# Designing a minibinder for a methylmalonyl-CoA mutase protein

The binder covers a mixed surface on a methylmalonyl-CoA mutase protein from Nitrososphaerota: the extended N-terminal segment, a patch of acidic residues, and the last helix with its tail.

Target sequence: MKQKAQTRNIKILVAKLGLDGHDRGALVLCRAFRDAGMEVIYSGLFATPERVAQIAEDEDVDAIAMSLLNGAHGTLFPRVVKALKKKKINDVLVVGGGVIPEIDHKDLIKAGVDHVFGPGTPLPTIIDHINTGVAKLRKI

The 83-residue binder meets this surface with three strands and two helices.

Starting binder: SEEEIERFLERLRRRLMEGVERMRRRGRRASARVRYDPSMGRYTVNIYLVDPSSSGQIQPHTVRAESMEEIEELAMELIEELQ

Predicted structure:
């Protein structure tokens, strides 16, 4: 099936991973990203990393913002990256946030997470980093 | 086959980059992306532009098709229209 050209805004998947039931912060991110002009897909609660990668593929997203408050980031964030690589998706910006100790940031970057935001990072800073990162990753 | 798809995507990307480089020589910020989704059997091409009138907002222009011939036709029409 042939589809005509569409002009759109960049698309971001906001992902809540694992057994973290705290969705208020993720919904605030969704609203802020929409207000900044992004098209936003929300994973729903309790998404697996493989489900996140599948949604990212199906929706053709430009970025994934992963949010965790329960400390499982060391396992779950790298699994998202692995699932994307298995699908040969190497050009989607992957960022993480939540309660993530600074000592863990280097390990997440080594695992292929593009950036990790510390607690209390202002929303405009997060949005600016995402826009800049997508432009850089897409070589715009 | 997977190998045939990868070769096609590489060739299409190179063709699109010729048009992107023409836009860049005129001072425009632009790029191109090609992909295939095997679960949907669908090709997607994005041409990213930055609209100077919108304070640098990234604007993806997207075409999709299920065959190599169709996606190549749509993508080449798109890149030429955006010149």

All structures and binding effects here are predicted by computation rather than measured. Each mutant is compared with the parent sequence, meaning the best design so far, and its edits carry forward only if it improves on that parent. Edited residues always belong to the binder.

## The strands and the target's N-terminal segment

Ser31Glu/His61Ala/Glu70Leu is computed to weaken binding. In the parent, Ser31 hydrogen-bonds to the backbone of target Arg138 and His61 to target Thr7, while Glu70 only grazes the target's N-terminus. The mutant cannot be placed reliably, so losing those bonds is only a possible explanation.

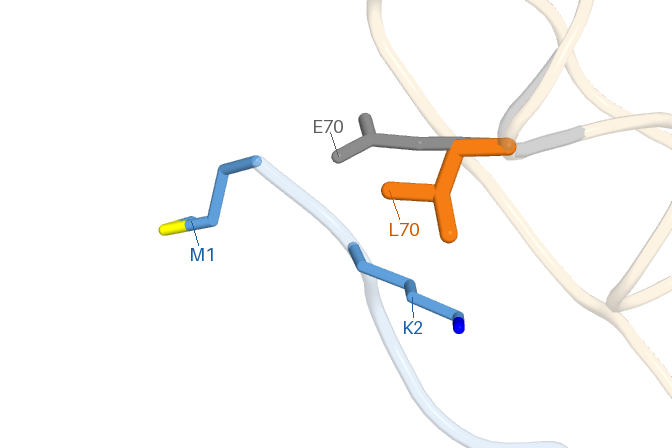
Glu70Leu near target Met1 and Lys2, overlaid on the parent's pose, with the old side chain gray, the new one orange and target residues blue. These views use one predicted model apiece and draw its polar contacts as dashes; a bond that most other predictions lack is treated as absent in the text.

With Arg33Asp/Glu66Ala in place, the target is predicted to be held less well. Arg33, on strand 1, forms salt bridges with target Asp60 and Asp91, whereas loop residue Glu66 hardly reaches the target. No dependable complex emerges, plausibly because an acid now faces other acids.

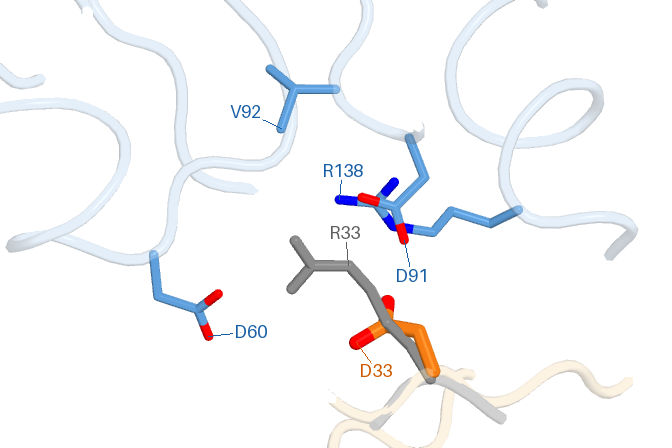
Arg33Asp overlaid on the parent's pose, near target Asp60, Asp91 and Arg138.

The Pro60Val/Thr62Val mutant appears in the model to bind far more strongly, and it becomes the parent sequence. Both strand 3 positions keep their backbone hydrogen bonds, to target Arg8 and Gln6 respectively, despite shedding other contacts. Valine favors extended strands, so the pair may stabilize this backbone pairing.

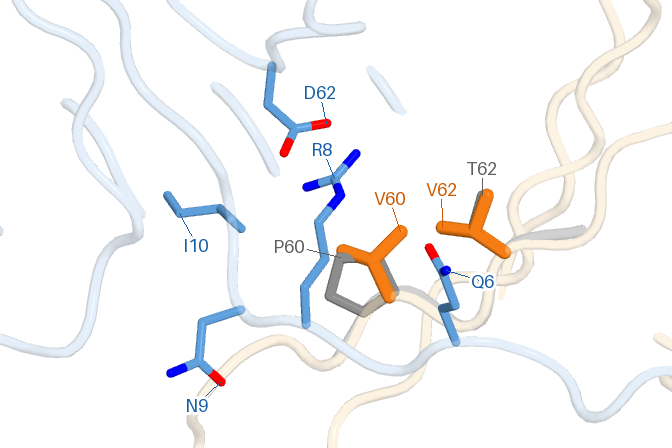
Pro60Val/Thr62Val beside target Gln6, Arg8, Asn9 and Ile10.

With Asn46Asp/Ile58Met/Val60Leu, the binder is expected to bind much worse. The parent's Asn46 hydrogen-bonds to target Asp60, Ile58 rests against target Ile10, Ala135 and Ile140, and Val60 pairs with target Arg8. The mutant has no convincing placement; charge repulsion or poorer fit could be responsible.

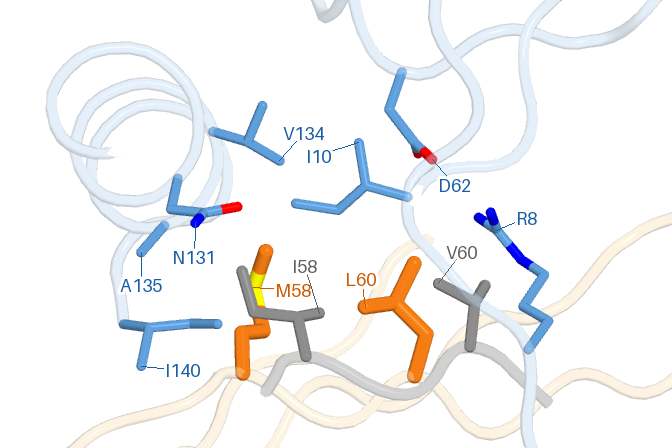
Ile58Met/Val60Leu with target Arg8, Ile10, Ala135 and Ile140.

Val60Ile/Val62Leu modifies strand 3, and predicted affinity falls. Both backbone bonds survive and the larger side chains add packing, but binder Arg35 and Asp37 lose touch with target Glu57. Extra bulk here may shift the binder elsewhere.

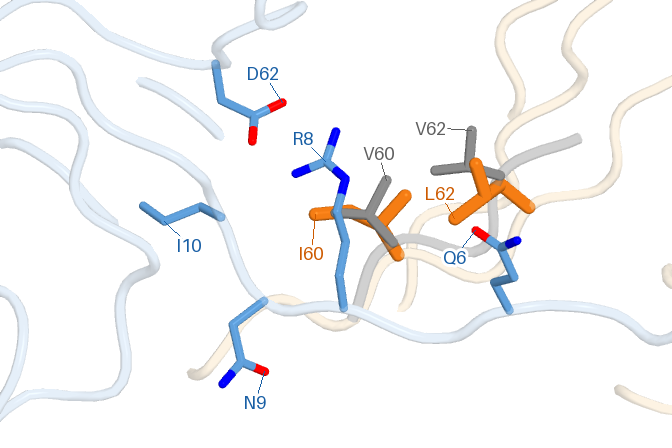
Val60Ile/Val62Leu along target Gln6, Arg8, Asn9 and Ile10.

## The sheet face and its flanking helices

Asn46Leu/Val50Ile/Gln59Arg is computed to help binding, and all three edits carry forward. Ile50 sits more fully against target Ile140, and Arg59 gains a hydrogen bond to target Asn9. Leu46 gives up the bond to target Asp60, but binder Thr44 makes one instead. The gain cannot be assigned to any single edit.

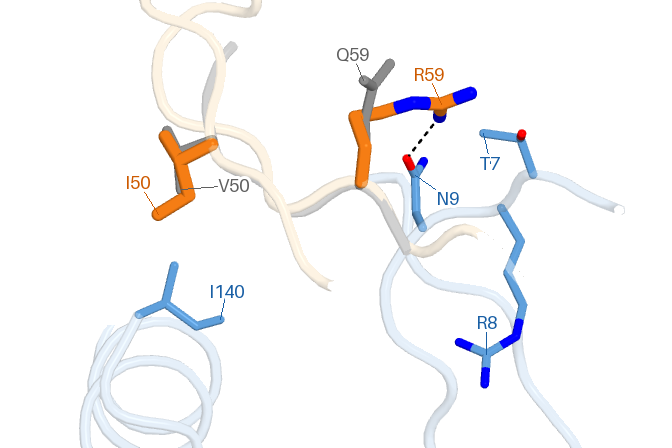
Gln59Arg and Val50Ile with target Arg8, Asn9 and Ile140.

With Arg33Phe/Leu74Gly in place, modelled binding is far poorer. Phenylalanine lies against target Asp91 and Arg138 but cannot replace arginine's salt bridges, which in this parent reach target Asp62 and Asp91. Glycine loses the contact with target Lys2 and may also loosen helix 2.

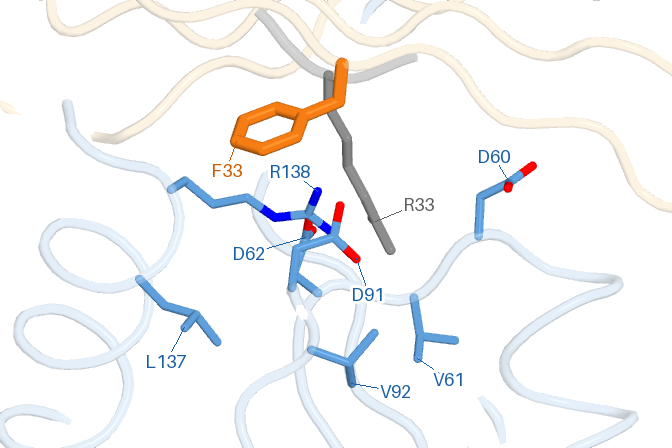
Arg33Phe among target Asp62, Asp91 and Arg138.

Glu6Asp/Ala30Met/Val63Gln seems, by prediction, to bind much less strongly. In the parent, Glu6 pairs with target Lys88, Ala30 skims the target's tail, and Val63 touches target Ala5. Polar glutamine may suit that small nonpolar contact poorly, but the mutant's position is too uncertain to tell.

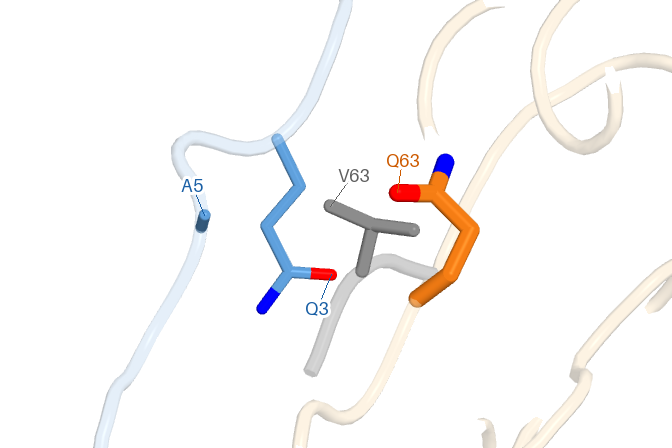
Val63Gln overlaid on the parent's pose, beside target Gln3 and Ala5.

Carrying Gln57Trp/Glu73Arg, the binder is expected to bind worse. Tryptophan trades contact with target Asn9 for target Ala36 and Gly37. The charge reversal on helix 2 removes a salt bridge to target Lys2, and binder Arg33 loses its bridge to target Asp62. These losses may outweigh the new packing.

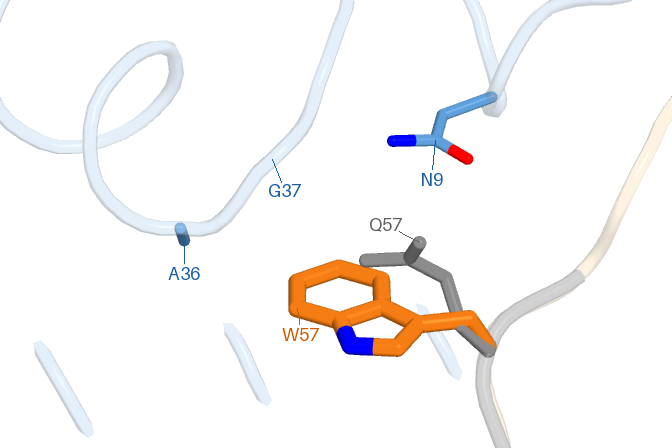
Gln57Trp with target Asn9, Ala36 and Gly37.

## The acidic patch and its surroundings

Pro38Leu/Arg64Gln alters a loop and strand 3, and predicted affinity holds steady. Position 38 makes little contact either way. Glutamine loses the salt bridge to target Asp60 but also removes a positive charge near target Lys11, effects that may cancel.

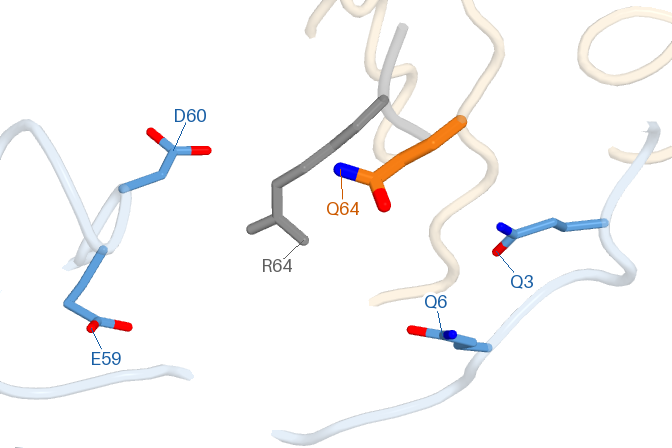
Arg64Gln near target Gln3, Gln6 and Asp60.

Arg33His/Pro38Tyr is computed to hurt binding. Histidine touches target Arg138 and bonds to its backbone, but the bridges to target Asp62 and Asp91 disappear. Tyr38 finds no lasting partner. The result again suggests that position 33 needs a long, positive side chain.

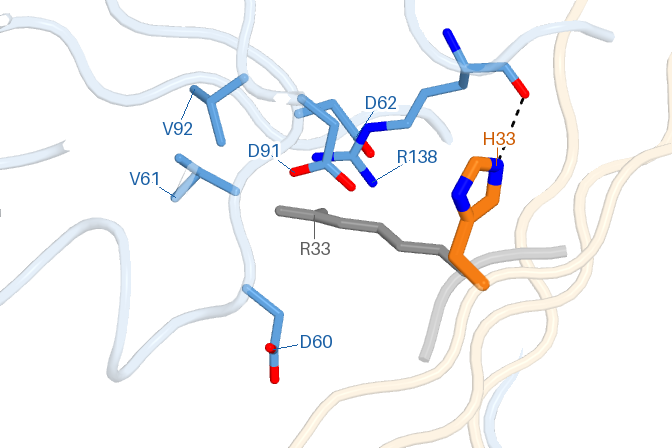
Arg33His among target Asp62, Asp91 and Arg138.

With Asp37Lys/Ile50Tyr in place, the target is predicted to be engaged about as well as by the parent sequence. Lysine replaces an acid near target Glu57 and Asp58 and forms a salt bridge with the latter. Perhaps offsetting this, Tyr50 only brushes target Ile140, and binder Ser39 and Arg42 lose hydrogen bonds.

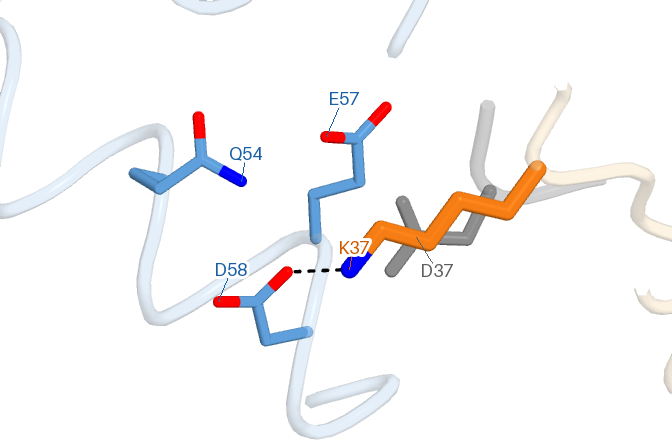
Asp37Lys facing target Gln54, Glu57 and Asp58.

The Arg42Gln/Ile58Asp mutant looks far weaker in the model and has no reliable bound arrangement. It removes the strand 2 arginine that bridges to target Asp60 and puts a charge where isoleucine meets target Ile10, Ala135 and Ile140. Either change could be costly.

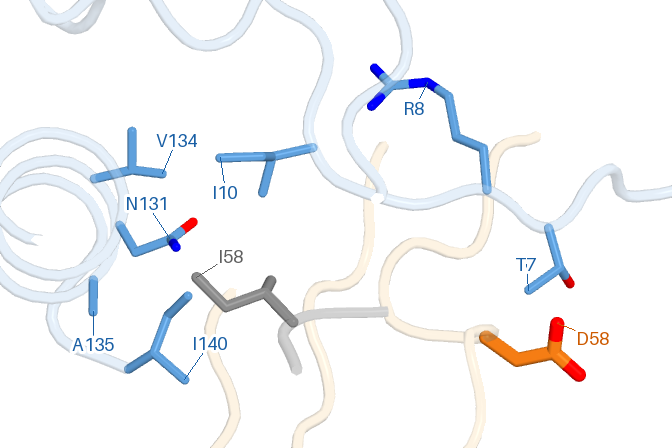
Ile58Asp overlaid on the parent's pose, near target Ile10, Ala135 and Ile140.

With Asp37Asn/Gln57Arg, the binder is expected to bind better, making this the new parent sequence. Asn37 stays against target Glu57 and hydrogen-bonds to target Asp58, while Arg57 keeps the contact with target Asn9. Relief of charge repulsion is a plausible reason, though neither edit is tested alone.

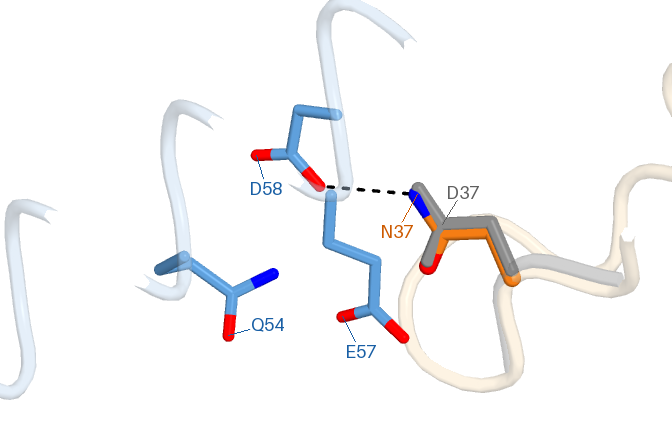
Asp37Asn facing target Gln54, Glu57 and Asp58.

## Around the target's two ends

Arg24Gln/Ile50Thr changes helix 1 and strand 2, and predicted affinity stays level. Gln24 loses the hydrogen bond to the backbone of target Lys139, while threonine still contacts target Ile140. That peripheral bond appears dispensable.

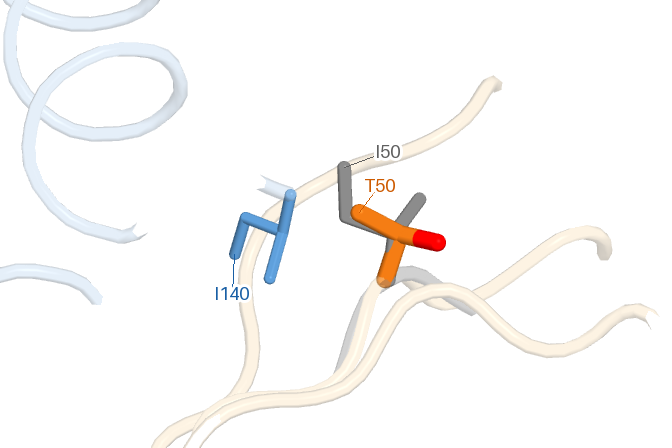
Ile50Thr beside target Ile140.

Val63Leu/Glu77Arg is computed to be roughly neutral for binding. Leucine preserves the contact with target Ala5, and binder Leu78 joins it. Binder positions 73 and 77 both lose salt bridges to target Lys2, so these may matter little or be offset by added packing.

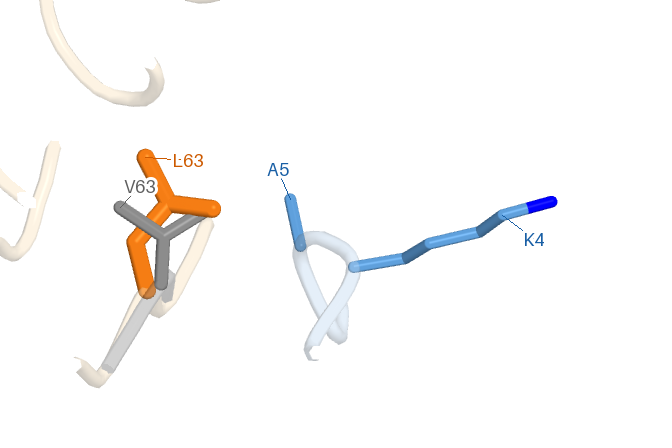
Val63Leu beside target Lys4 and Ala5.

With Glu2Asp/Leu46Met in place, modelled binding about matches the parent's. The shorter acid on helix 1 no longer reaches target Lys88, while methionine settles against target Asp60. The two changes may be minor, or they may balance.

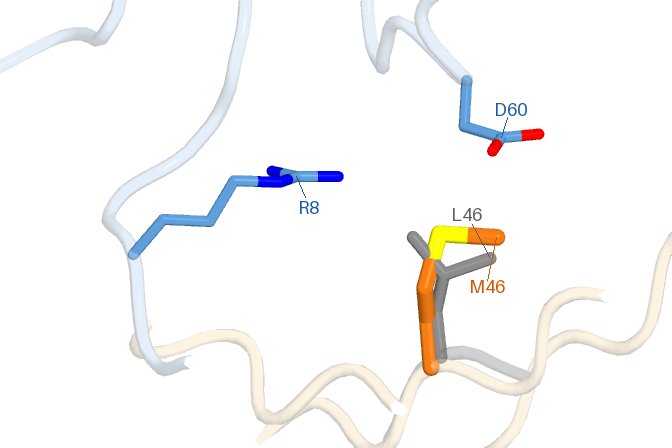
Leu46Met near target Arg8 and Asp60.

Tyr48Lys/Arg59Phe appears in the prediction to bind far less strongly. The parent's Tyr48, on strand 2, hydrogen-bonds to target Asp62 and lies against target Arg138 and Ile140, while Arg59 bonds to target Asn9. No trustworthy complex results, perhaps because lysine lacks the broad ring and phenylalanine's side chain cannot make the hydrogen bond.

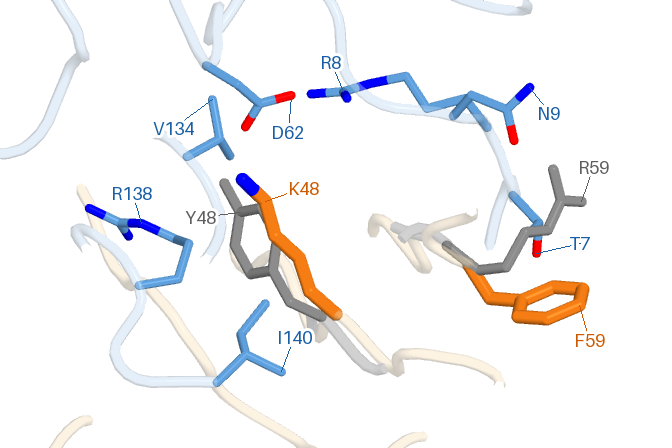
Tyr48Lys/Arg59Phe overlaid on the parent's pose, with target Asn9, Asp62, Arg138 and Ile140.

## The whole interface

The best design combines Pro60Val/Thr62Val, Asn46Leu/Val50Ile/Gln59Arg and Asp37Asn/Gln57Arg. It is predicted to bind far better than the starting design, with a confidently modelled interface.

Final binder: SEEEIERFLERLRRRLMEGVERMRRRGRRASARVRYNPSMGRYTVLIYLIDPSSSGRIRVHVVRAESMEEIEELAMELIEELQ

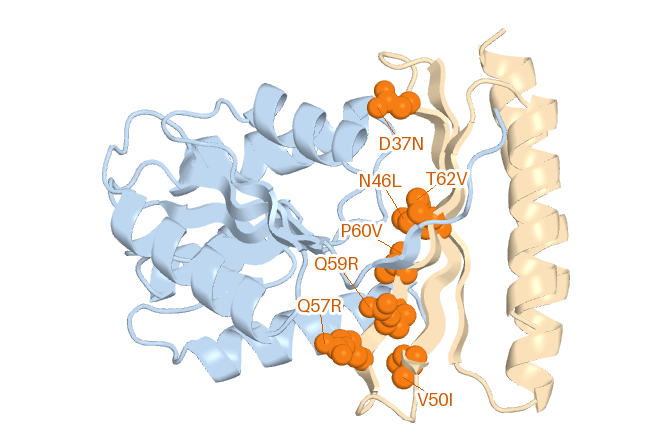
The final complex, with the target pale blue, the binder pale orange and side chains that differ from the start as orange spheres.

Because the edits come in groups, preferences at single positions remain inferences. The predictions favor a strand 3 that pairs with the backbone of target Gln6 and Arg8, with valines at binder positions 60 and 62 in preference to the original proline and threonine or to bulkier side chains. They also favor keeping the binder's nonpolar Ile58 and aromatic Tyr48 against the target's C-terminal end, and valine or leucine at binder position 63.

Facing the target's acids, the favored binder has Arg33 and Arg42 for salt bridges and neutral Asn37 for hydrogen bonding, while its Arg57 and Arg59 meet target Asn9. Binder positions 2, 24, 50, 64 and 77 look more forgiving. The predictions argue against placing acids opposite the acidic patch, putting a charge at binder position 58, or trading Arg33's salt bridges for ring packing.